# Swap by swap: a nanobody against a thioredoxin-like protein

The target is a bacterial thioredoxin-like fold domain-containing protein.

Target sequence: MTAKRRIEIFSAGCAVCNEVVEQVKSMACPSCDITVLDMHEQSIAARAKVLGIKSLPAVVIDGKLADCCANRGIDESVLRAAGVGSPI

Starting nanobody, numbered sequentially along the chain: QVQLVESGGGLVQAGGTLKLSCAASGSTSIAILSAWYRQAPGKQRELVASILDGGGTHYADSVKGRFTISKDNAENTLYLRMNSLKPEDTAVYYCKALYDDGYDLEFYWGQGTQVTVSS

In silico complex, binder last:
Amino acid sequence: MTAKRRIEIFSAGCAVCNEVVEQVKSMACPSCDITVLDMHEQSIAARAKVLGIKSLPAVVIDGKLADCCANRGIDESVLRAAGVGSPI
Amino acid sequence: QVQLVESGGGLVQAGGTLKLSCAASGSTSIAILSAWYRQAPGKQRELVASILDGGGTHYADSVKGRFTISKDNAENTLYLRMNSLKPEDTAVYYCKALYDDGYDLEFYWGQGTQVTVSS
């Protein structure tokens, strides 16, 4: 039985955003489905509004906004607690 | 109500420098994402540069190394310093910013400032 963990990364294309994308990819298991969403697009910003996204980059895991660090980078422990790197 | 007003445009010789400003009023929060766009005659509006609240920046390939986006959060002002200007940089330049004002997360646009680069 194979299920996919859906990981969405809201990005503005900056260096920090790219680092988060690479870190998430390096942590991800084969059953993770990673999509990078461009925050400059209005449809993506509209989804960010619904999700309550207040800062970028932002990581959404199975429809739930991860509680990422506010200033810089990604908190690996937060992502692991949300299931990144754990096969399902 | 957030209002964005651009200034600093004008006519400049190729190889020259301009600094654009975008002053925001009517918001008590810091923009989550701020950007400069440009639209040349007969073309679609295109992203030039963007900057995040945390300071991360992104540039279009056509302006990398020549343009620098920055902001002054205390003055609620976005800047674009344009060096080594070329005739193809001729366009109306618009600022765009994403604000969370406690009620909405909305993009706002300025009315634009003309930049003309002569050969």

Every structure here is a prediction, and every change in binding is computed from those structures rather than measured.

## 1. Glu106Leu

The first candidate replaces Glu106 in the nanobody's CDR3, a residue with no lasting target contact. Predicted binding is improved, and this candidate becomes the reference, the design on which new swaps are made and judged.

Leu106 only grazes target Gln42, but its neighbor Phe107 gains a backbone hydrogen bond to that residue. The benefit may be indirect, with leucine helping this stretch of backbone settle against the target.

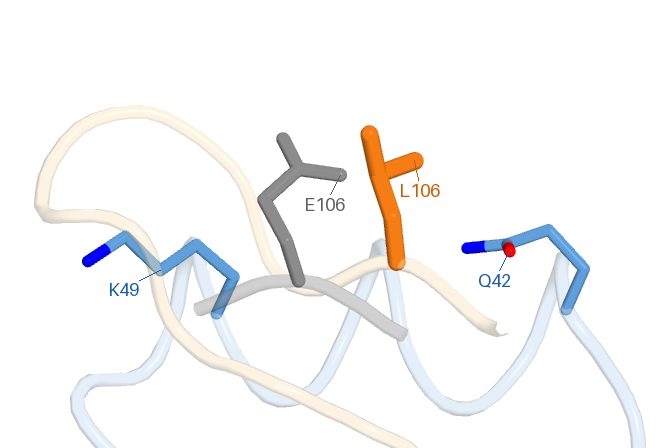
Glu106Leu near target Gln42 and Lys49, with the old side chain in gray, the new one in orange and target residues in blue. The close-ups each come from a single predicted structure, whose polar contacts are dashed; the description keeps to bonds found in a majority of the models.

## 2. Thr57Val

Thr57 in CDR2 makes glancing contact with target Cys14 and Ala15. Swapping it for valine leaves predicted binding essentially unchanged, and the reference keeps threonine.

Valine brushes the same two residues. It has nearly the same shape, with a methyl replacing the hydroxyl, so that hydroxyl probably contributes little.

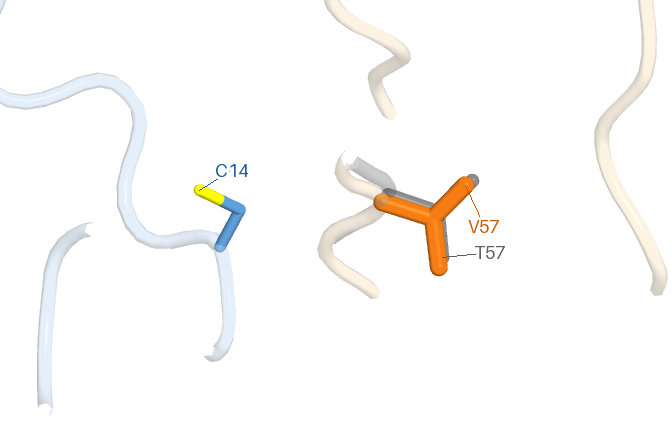
Thr57Val beside target Cys14.

## 3. Asp104Ser

Serine replaces CDR3's Asp104, which in the reference only skims target Lys49. The swap is predicted to be tolerated, but is not carried forward.

Ser104 makes the same faint contact. An aspartate near a lysine can look important, yet this negative charge appears dispensable.

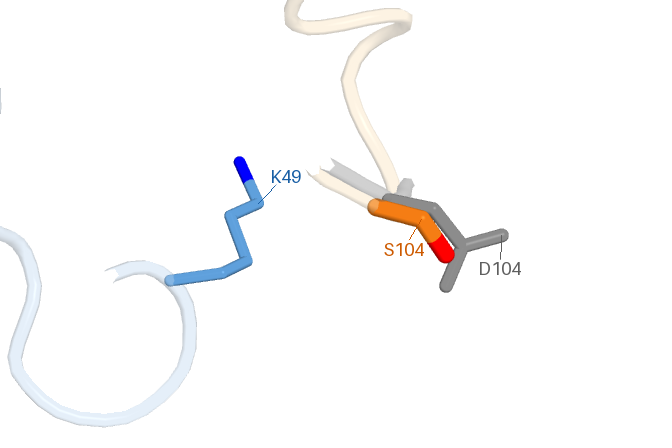
Asp104Ser beside target Lys49.

## 4. Leu52Phe

Leu52 in CDR2 nestles against target Ala12, Cys14 and Leu56, and this candidate makes it phenylalanine. Predicted affinity decreases sharply, so leucine stays.

The candidate cannot be placed reliably on the target, leaving no new contacts to read. A plausible explanation is that this nonpolar patch between target loops has room for leucine but not for a rigid aromatic ring.

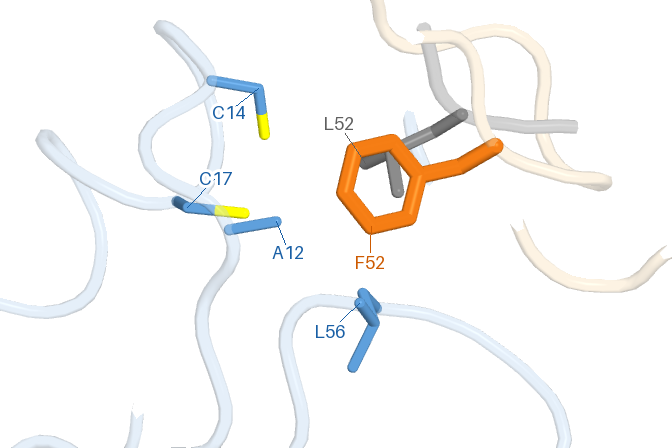
Leu52Phe among target Ala12, Cys14, Cys17 and Leu56.

## 5. Leu98His

Histidine takes the place of Leu98, a CDR3 residue resting on Ala45 in a target helix. The result is a large predicted loss, and the swap is dropped.

No trustworthy bound arrangement emerges. The alanine side chain is just a methyl group, so histidine may be burying polar nitrogens where they have no hydrogen-bond partner.

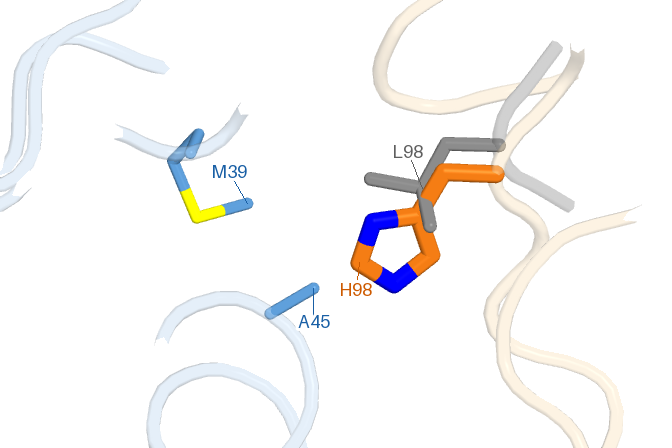
Leu98His with target Met39 and Ala45.

## 6. Phe107Arg

Phe107 in CDR3 lies against target His40 and Gln42 and hydrogen-bonds to Gln42 through its backbone. With arginine there, the candidate badly underperforms in silico, and the reference stands.

The modelled complex is too uncertain to assign contacts. Trading a flat, nonpolar ring for a flexible, charged chain probably sacrifices close fit and adds the cost of stripping water from a charge.

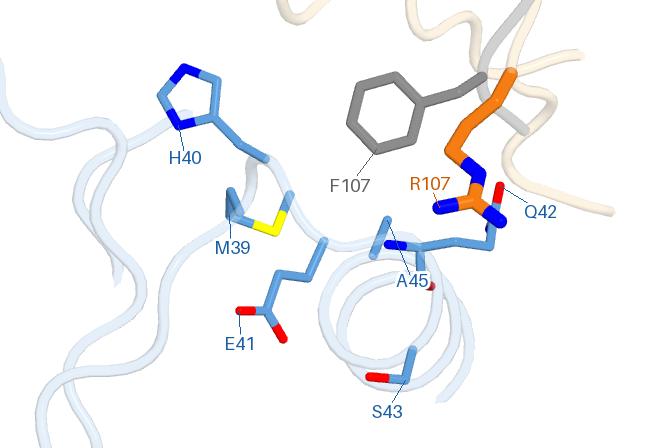
Phe107Arg overlaid on the reference pose, with target Met39, His40, Glu41, Gln42, Ser43 and Ala45.

## 7. Gly54Trp

Gly54 in CDR2 has no persistent contact with the target, and here it becomes tryptophan. The swap is predicted to be advantageous. It joins Glu106Leu in the new reference.

Trp54 lies against target Cys14, Val16 and Arg72 and forms a hydrogen bond to the backbone of target Leu56. The indole offers both a broad face and an NH donor, and the gain likely comes from using them on surface that glycine cannot reach.

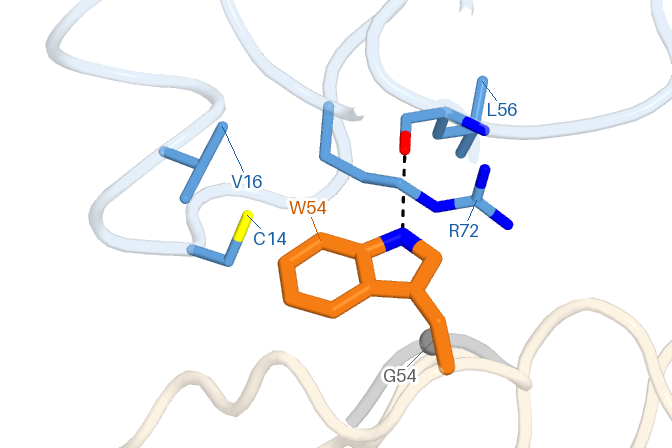
Gly54Trp with target Cys14, Val16, Leu56 and Arg72.

## 8. Leu105Phe

Leu105 in CDR3 sits on target Ala45 and Lys49, with its backbone hydrogen-bonded to target Gln42. Phenylalanine in its place brings no clear predicted gain or loss, so the reference keeps leucine.

Phe105 retains those interactions and also reaches target Met39 and Ala48, while binder Asp100 no longer rests against Lys49. The changes may offset each other: touching more residues does not guarantee a better interface.

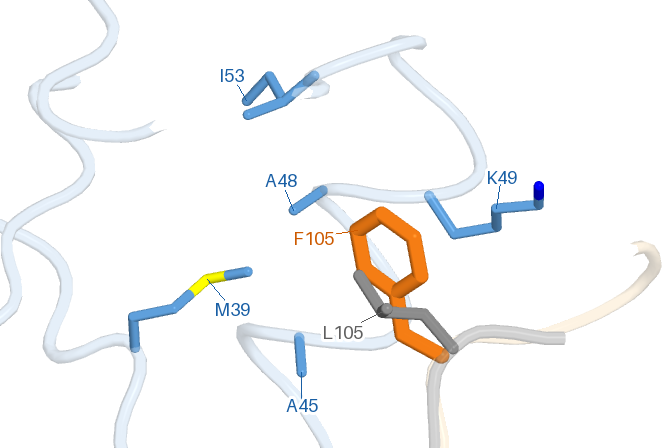
Leu105Phe with target Met39, Ala45, Ala48, Lys49 and Ile53.

## 9. Gly102Trp

This candidate puts tryptophan at Gly102, a CDR3 position just within reach of target Lys49. Predicted affinity holds about level, and the swap is set aside.

Despite its size, Trp102 still only grazes the lysine, and binder Asp100 loses its close fit against that residue. Added bulk presumably helps only where there is a surface to receive it.

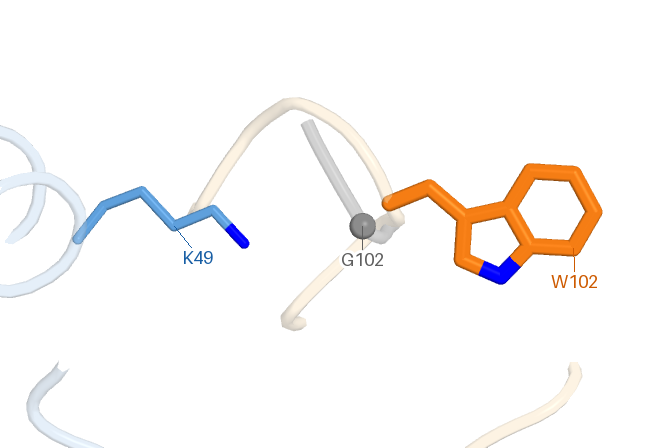
Gly102Trp beside target Lys49.

## 10. Leu52Trp

Tryptophan now replaces binder Leu52, in its seat on target Ala12, Cys14 and Leu56. Predicted binding is greatly reduced, and the reference is retained.

As with phenylalanine, there is no dependable model of the bound state. Both aromatics are hydrophobic, which suggests that the constraint at this site is size or shape.

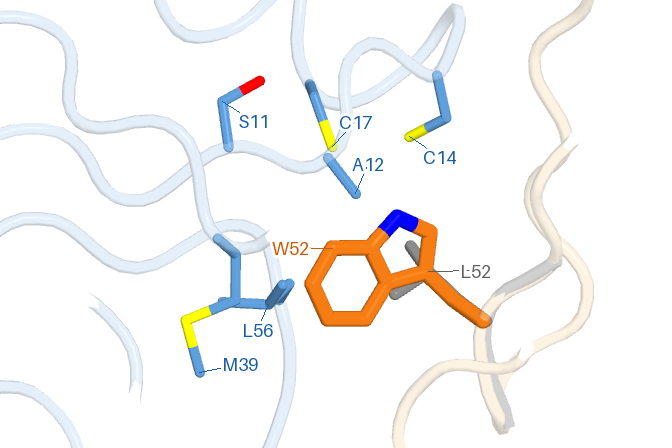
Leu52Trp overlaid on the reference pose, with target Ser11, Ala12, Cys14, Cys17, Met39 and Leu56.

## 11. Phe107Leu

Binder Phe107, whose ring meets target His40 and Gln42, becomes leucine. This is predicted to be severely damaging and is not adopted.

Leu107 keeps the backbone bond to Gln42 and contacts target Glu41 and Gln42, but leaves His40. Binder Ser50 also loses its hydrogen bond and close contact with His40, while binder Tyr37 and Lys96 gain hydrogen bonds to it. The ring may help hold the histidine in an arrangement that these new bonds cannot replace.

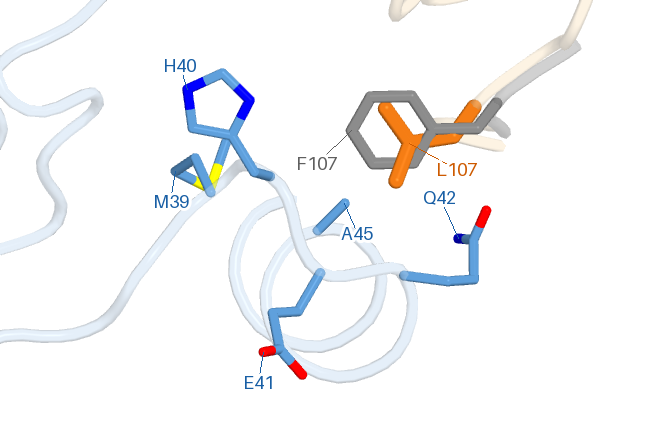
Phe107Leu with target Met39, His40, Glu41, Gln42 and Ala45.

## 12. Leu105Met

Methionine is swapped in for binder Leu105, which leans on target Ala45 and Lys49. The candidate performs on a par with the reference in silico and does not replace it.

Met105 preserves both contacts and the backbone bond to target Gln42. A flexible nonpolar chain of similar size seems able to do the same job on this helix.

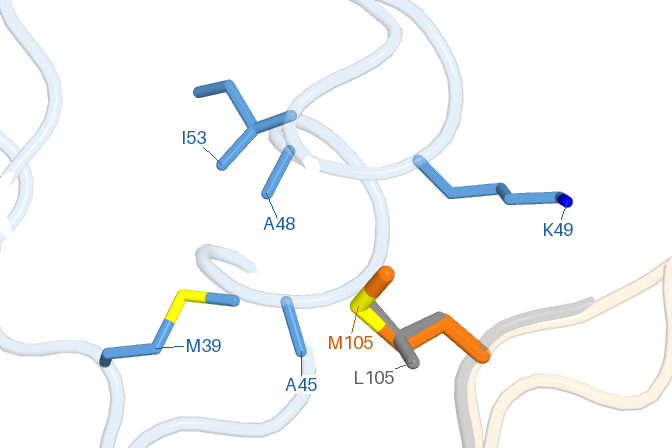
Leu105Met with target Met39, Ala45, Ala48, Lys49 and Ile53.

## 13. Asp104Tyr

Binder Asp104, in light contact with target Lys49, changes to tyrosine. Predicted binding is effectively unchanged, so aspartate remains.

Tyr104 engages the lysine no more firmly. With acidic, small polar and aromatic residues all faring alike, this position probably lies at the margin of the interface.

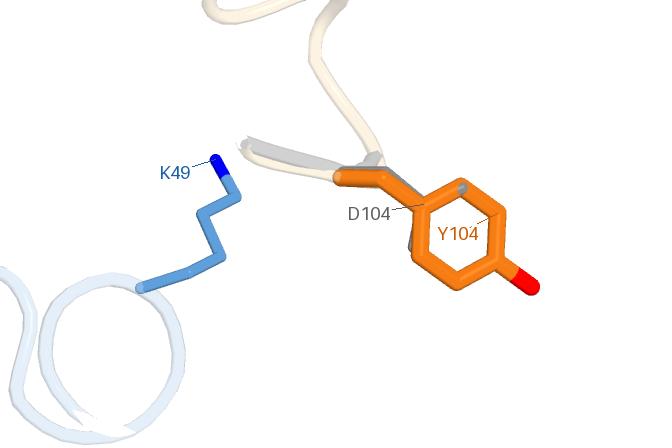
Asp104Tyr beside target Lys49.

## 14. Gly102Leu

Leucine replaces binder Gly102, which skirts target Lys49. The swap is predicted to be tolerated, and the reference keeps glycine.

Leu102 has only a slight contact with Lys49. Binder Asp101 gains a backbone hydrogen bond to the lysine as binder Asp100 stops pressing against it, so the loop seems to trade one interaction for another.

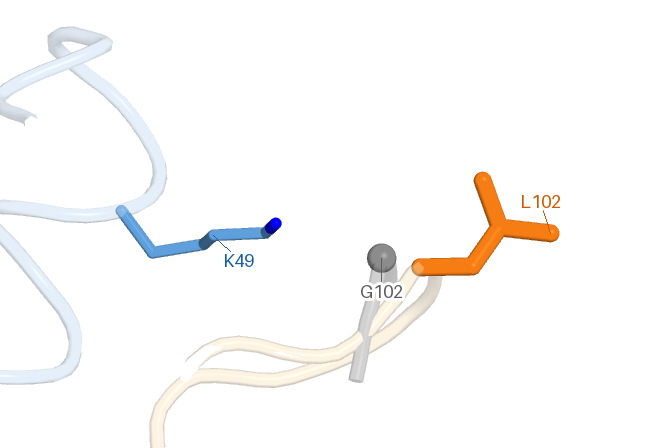
Gly102Leu beside target Lys49.

## 15. Phe107Ser

This swap exchanges binder Phe107 for serine, removing the ring that covers target His40 and Gln42. Predicted affinity decreases, though less steeply than with arginine or leucine. Phenylalanine stays.

Ser107 hydrogen-bonds to Gln42 but offers none of the ring's packing. That bond may soften the loss, although the contacts do not settle why the smaller residue costs less.

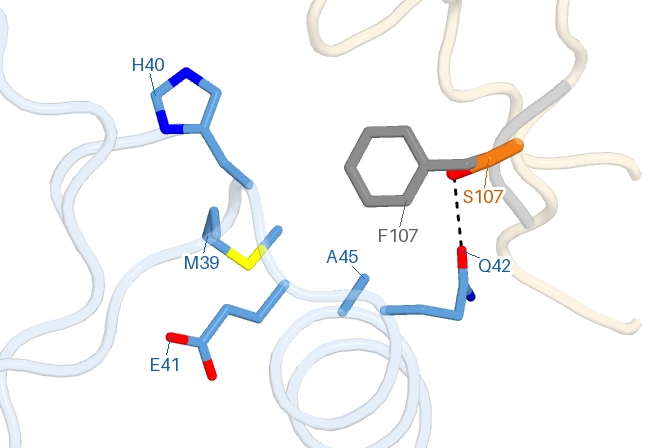
Phe107Ser with target Met39, His40, Glu41, Gln42 and Ala45.

## 16. Tyr103Gln

Tyr103 in CDR3, another residue that brushes target Lys49, becomes glutamine. The predicted effect is neutral, and the swap is left behind.

Gln103 has the same marginal contact, suggesting that the tyrosine ring does little work at this interface.

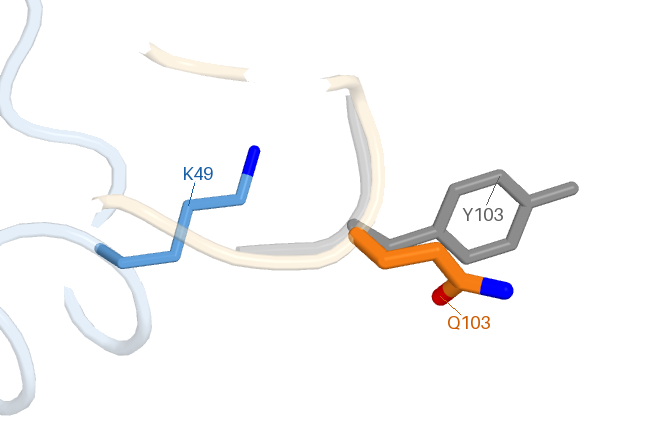
Tyr103Gln beside target Lys49.

## 17. Phe107Ile

Isoleucine takes over from binder Phe107, the partner of target His40 and Gln42. A large predicted loss follows, leaving the reference in place.

Ile107 holds on to Gln42, backbone bond included, but misses His40, just as leucine and serine do. Hydrophobicity alone appears insufficient, and the common thread is likely the need for a flat ring against the histidine.

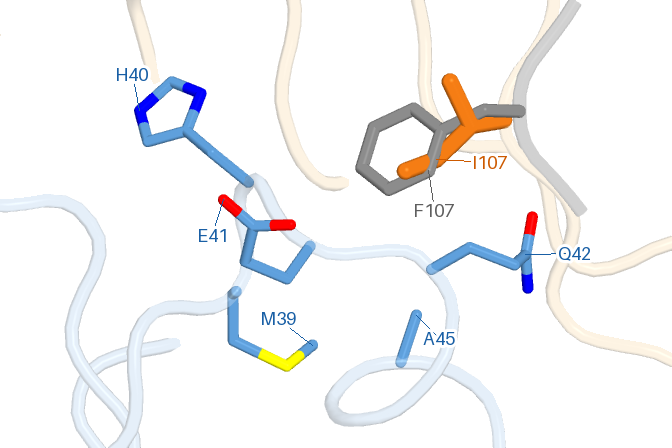
Phe107Ile with target Met39, His40, Glu41, Gln42 and Ala45.

## 18. Ser50Pro

Ser50 in CDR2 sits against target His40 and hydrogen-bonds to it. Changing it to proline reduces predicted binding drastically, so serine is kept.

Pro50 only grazes target Ala12 and His40, and the effects spread. Binder Leu52 leaves target Ala12, binder Trp54 leaves target Cys14, and binder His58 loses its bond to the backbone of target Gly13. New contacts from binder Tyr37, Thr57 and His58 do not compensate. Proline lacks the hydroxyl and constrains the backbone, so it probably both removes a direct bond and shifts CDR2.

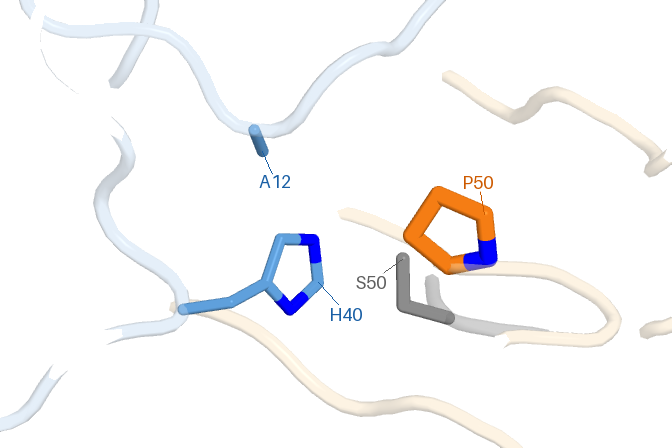
Ser50Pro with target Ala12 and His40.

## 19. Leu105Ile

Binder Leu105, lying on target Ala45 and Lys49, is exchanged for its isomer isoleucine. The candidate underperforms in silico and is not kept.

Ile105 retains both contacts and the backbone bond to target Gln42, so local contacts do not explain the result. Elsewhere, binder Leu33 loses touch with target Ala12. Unlike leucine, methionine and phenylalanine, isoleucine branches right next to the backbone, which might subtly alter how the nanobody sits.

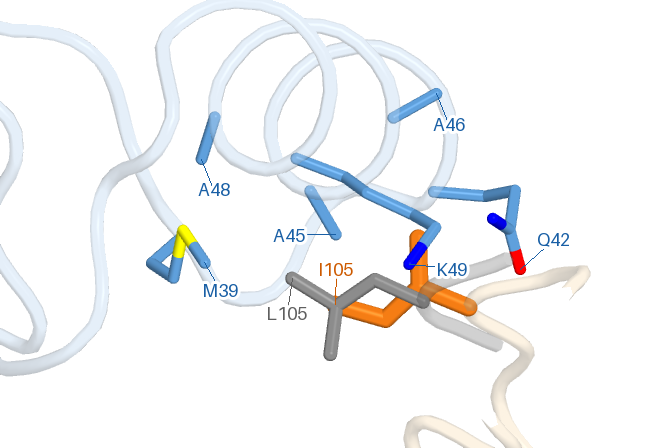
Leu105Ile with target Met39, Gln42, Ala45, Ala46, Ala48 and Lys49.

## The final design

The best design overall is candidate 7, Gly54Trp/Glu106Leu. It far outperforms the starting nanobody in silico, and its interface is predicted with moderate confidence.

Final sequence: QVQLVESGGGLVQAGGTLKLSCAASGSTSIAILSAWYRQAPGKQRELVASILDWGGTHYADSVKGRFTISKDNAENTLYLRMNSLKPEDTAVYYCKALYDDGYDLLFYWGQGTQVTVSS

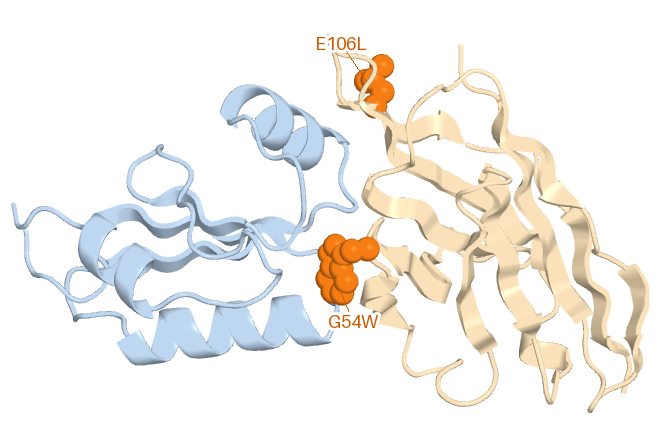
The final complex, with the target in pale blue, the nanobody in pale orange and the Gly54Trp/Glu106Leu side chains as orange spheres.

## What this target wants from a binder

The predictions favor a binder that surrounds target His40. Binder Leu33, Leu47, Ser50 and Phe107 all lie against it, and Lys96 hydrogen-bonds to its backbone. Of these, only positions 50 and 107 are varied, and they favor serine's small hydrogen-bonding side chain and phenylalanine's flat ring.

Around target Cys14 and Leu56, the predictions favor a compact leucine at binder position 52 and a broad tryptophan at 54. Along the target helix bearing Ala45, they favor leucine at binder position 98 and leucine, methionine or phenylalanine at 105. Leucine is preferred to glutamate at 106, between two residues whose backbones bond to target Gln42. Binder Asp100 forms modelled salt bridges with target Lys49 and Lys54, though no swap tests it directly.

The swaps to avoid, by these predictions, are proline at binder position 50, aromatics at 52, histidine at 98, isoleucine at 105 and loss of the ring at 107. Positions 57 and 102 to 104 accept the swaps tried, but offer no predicted gain.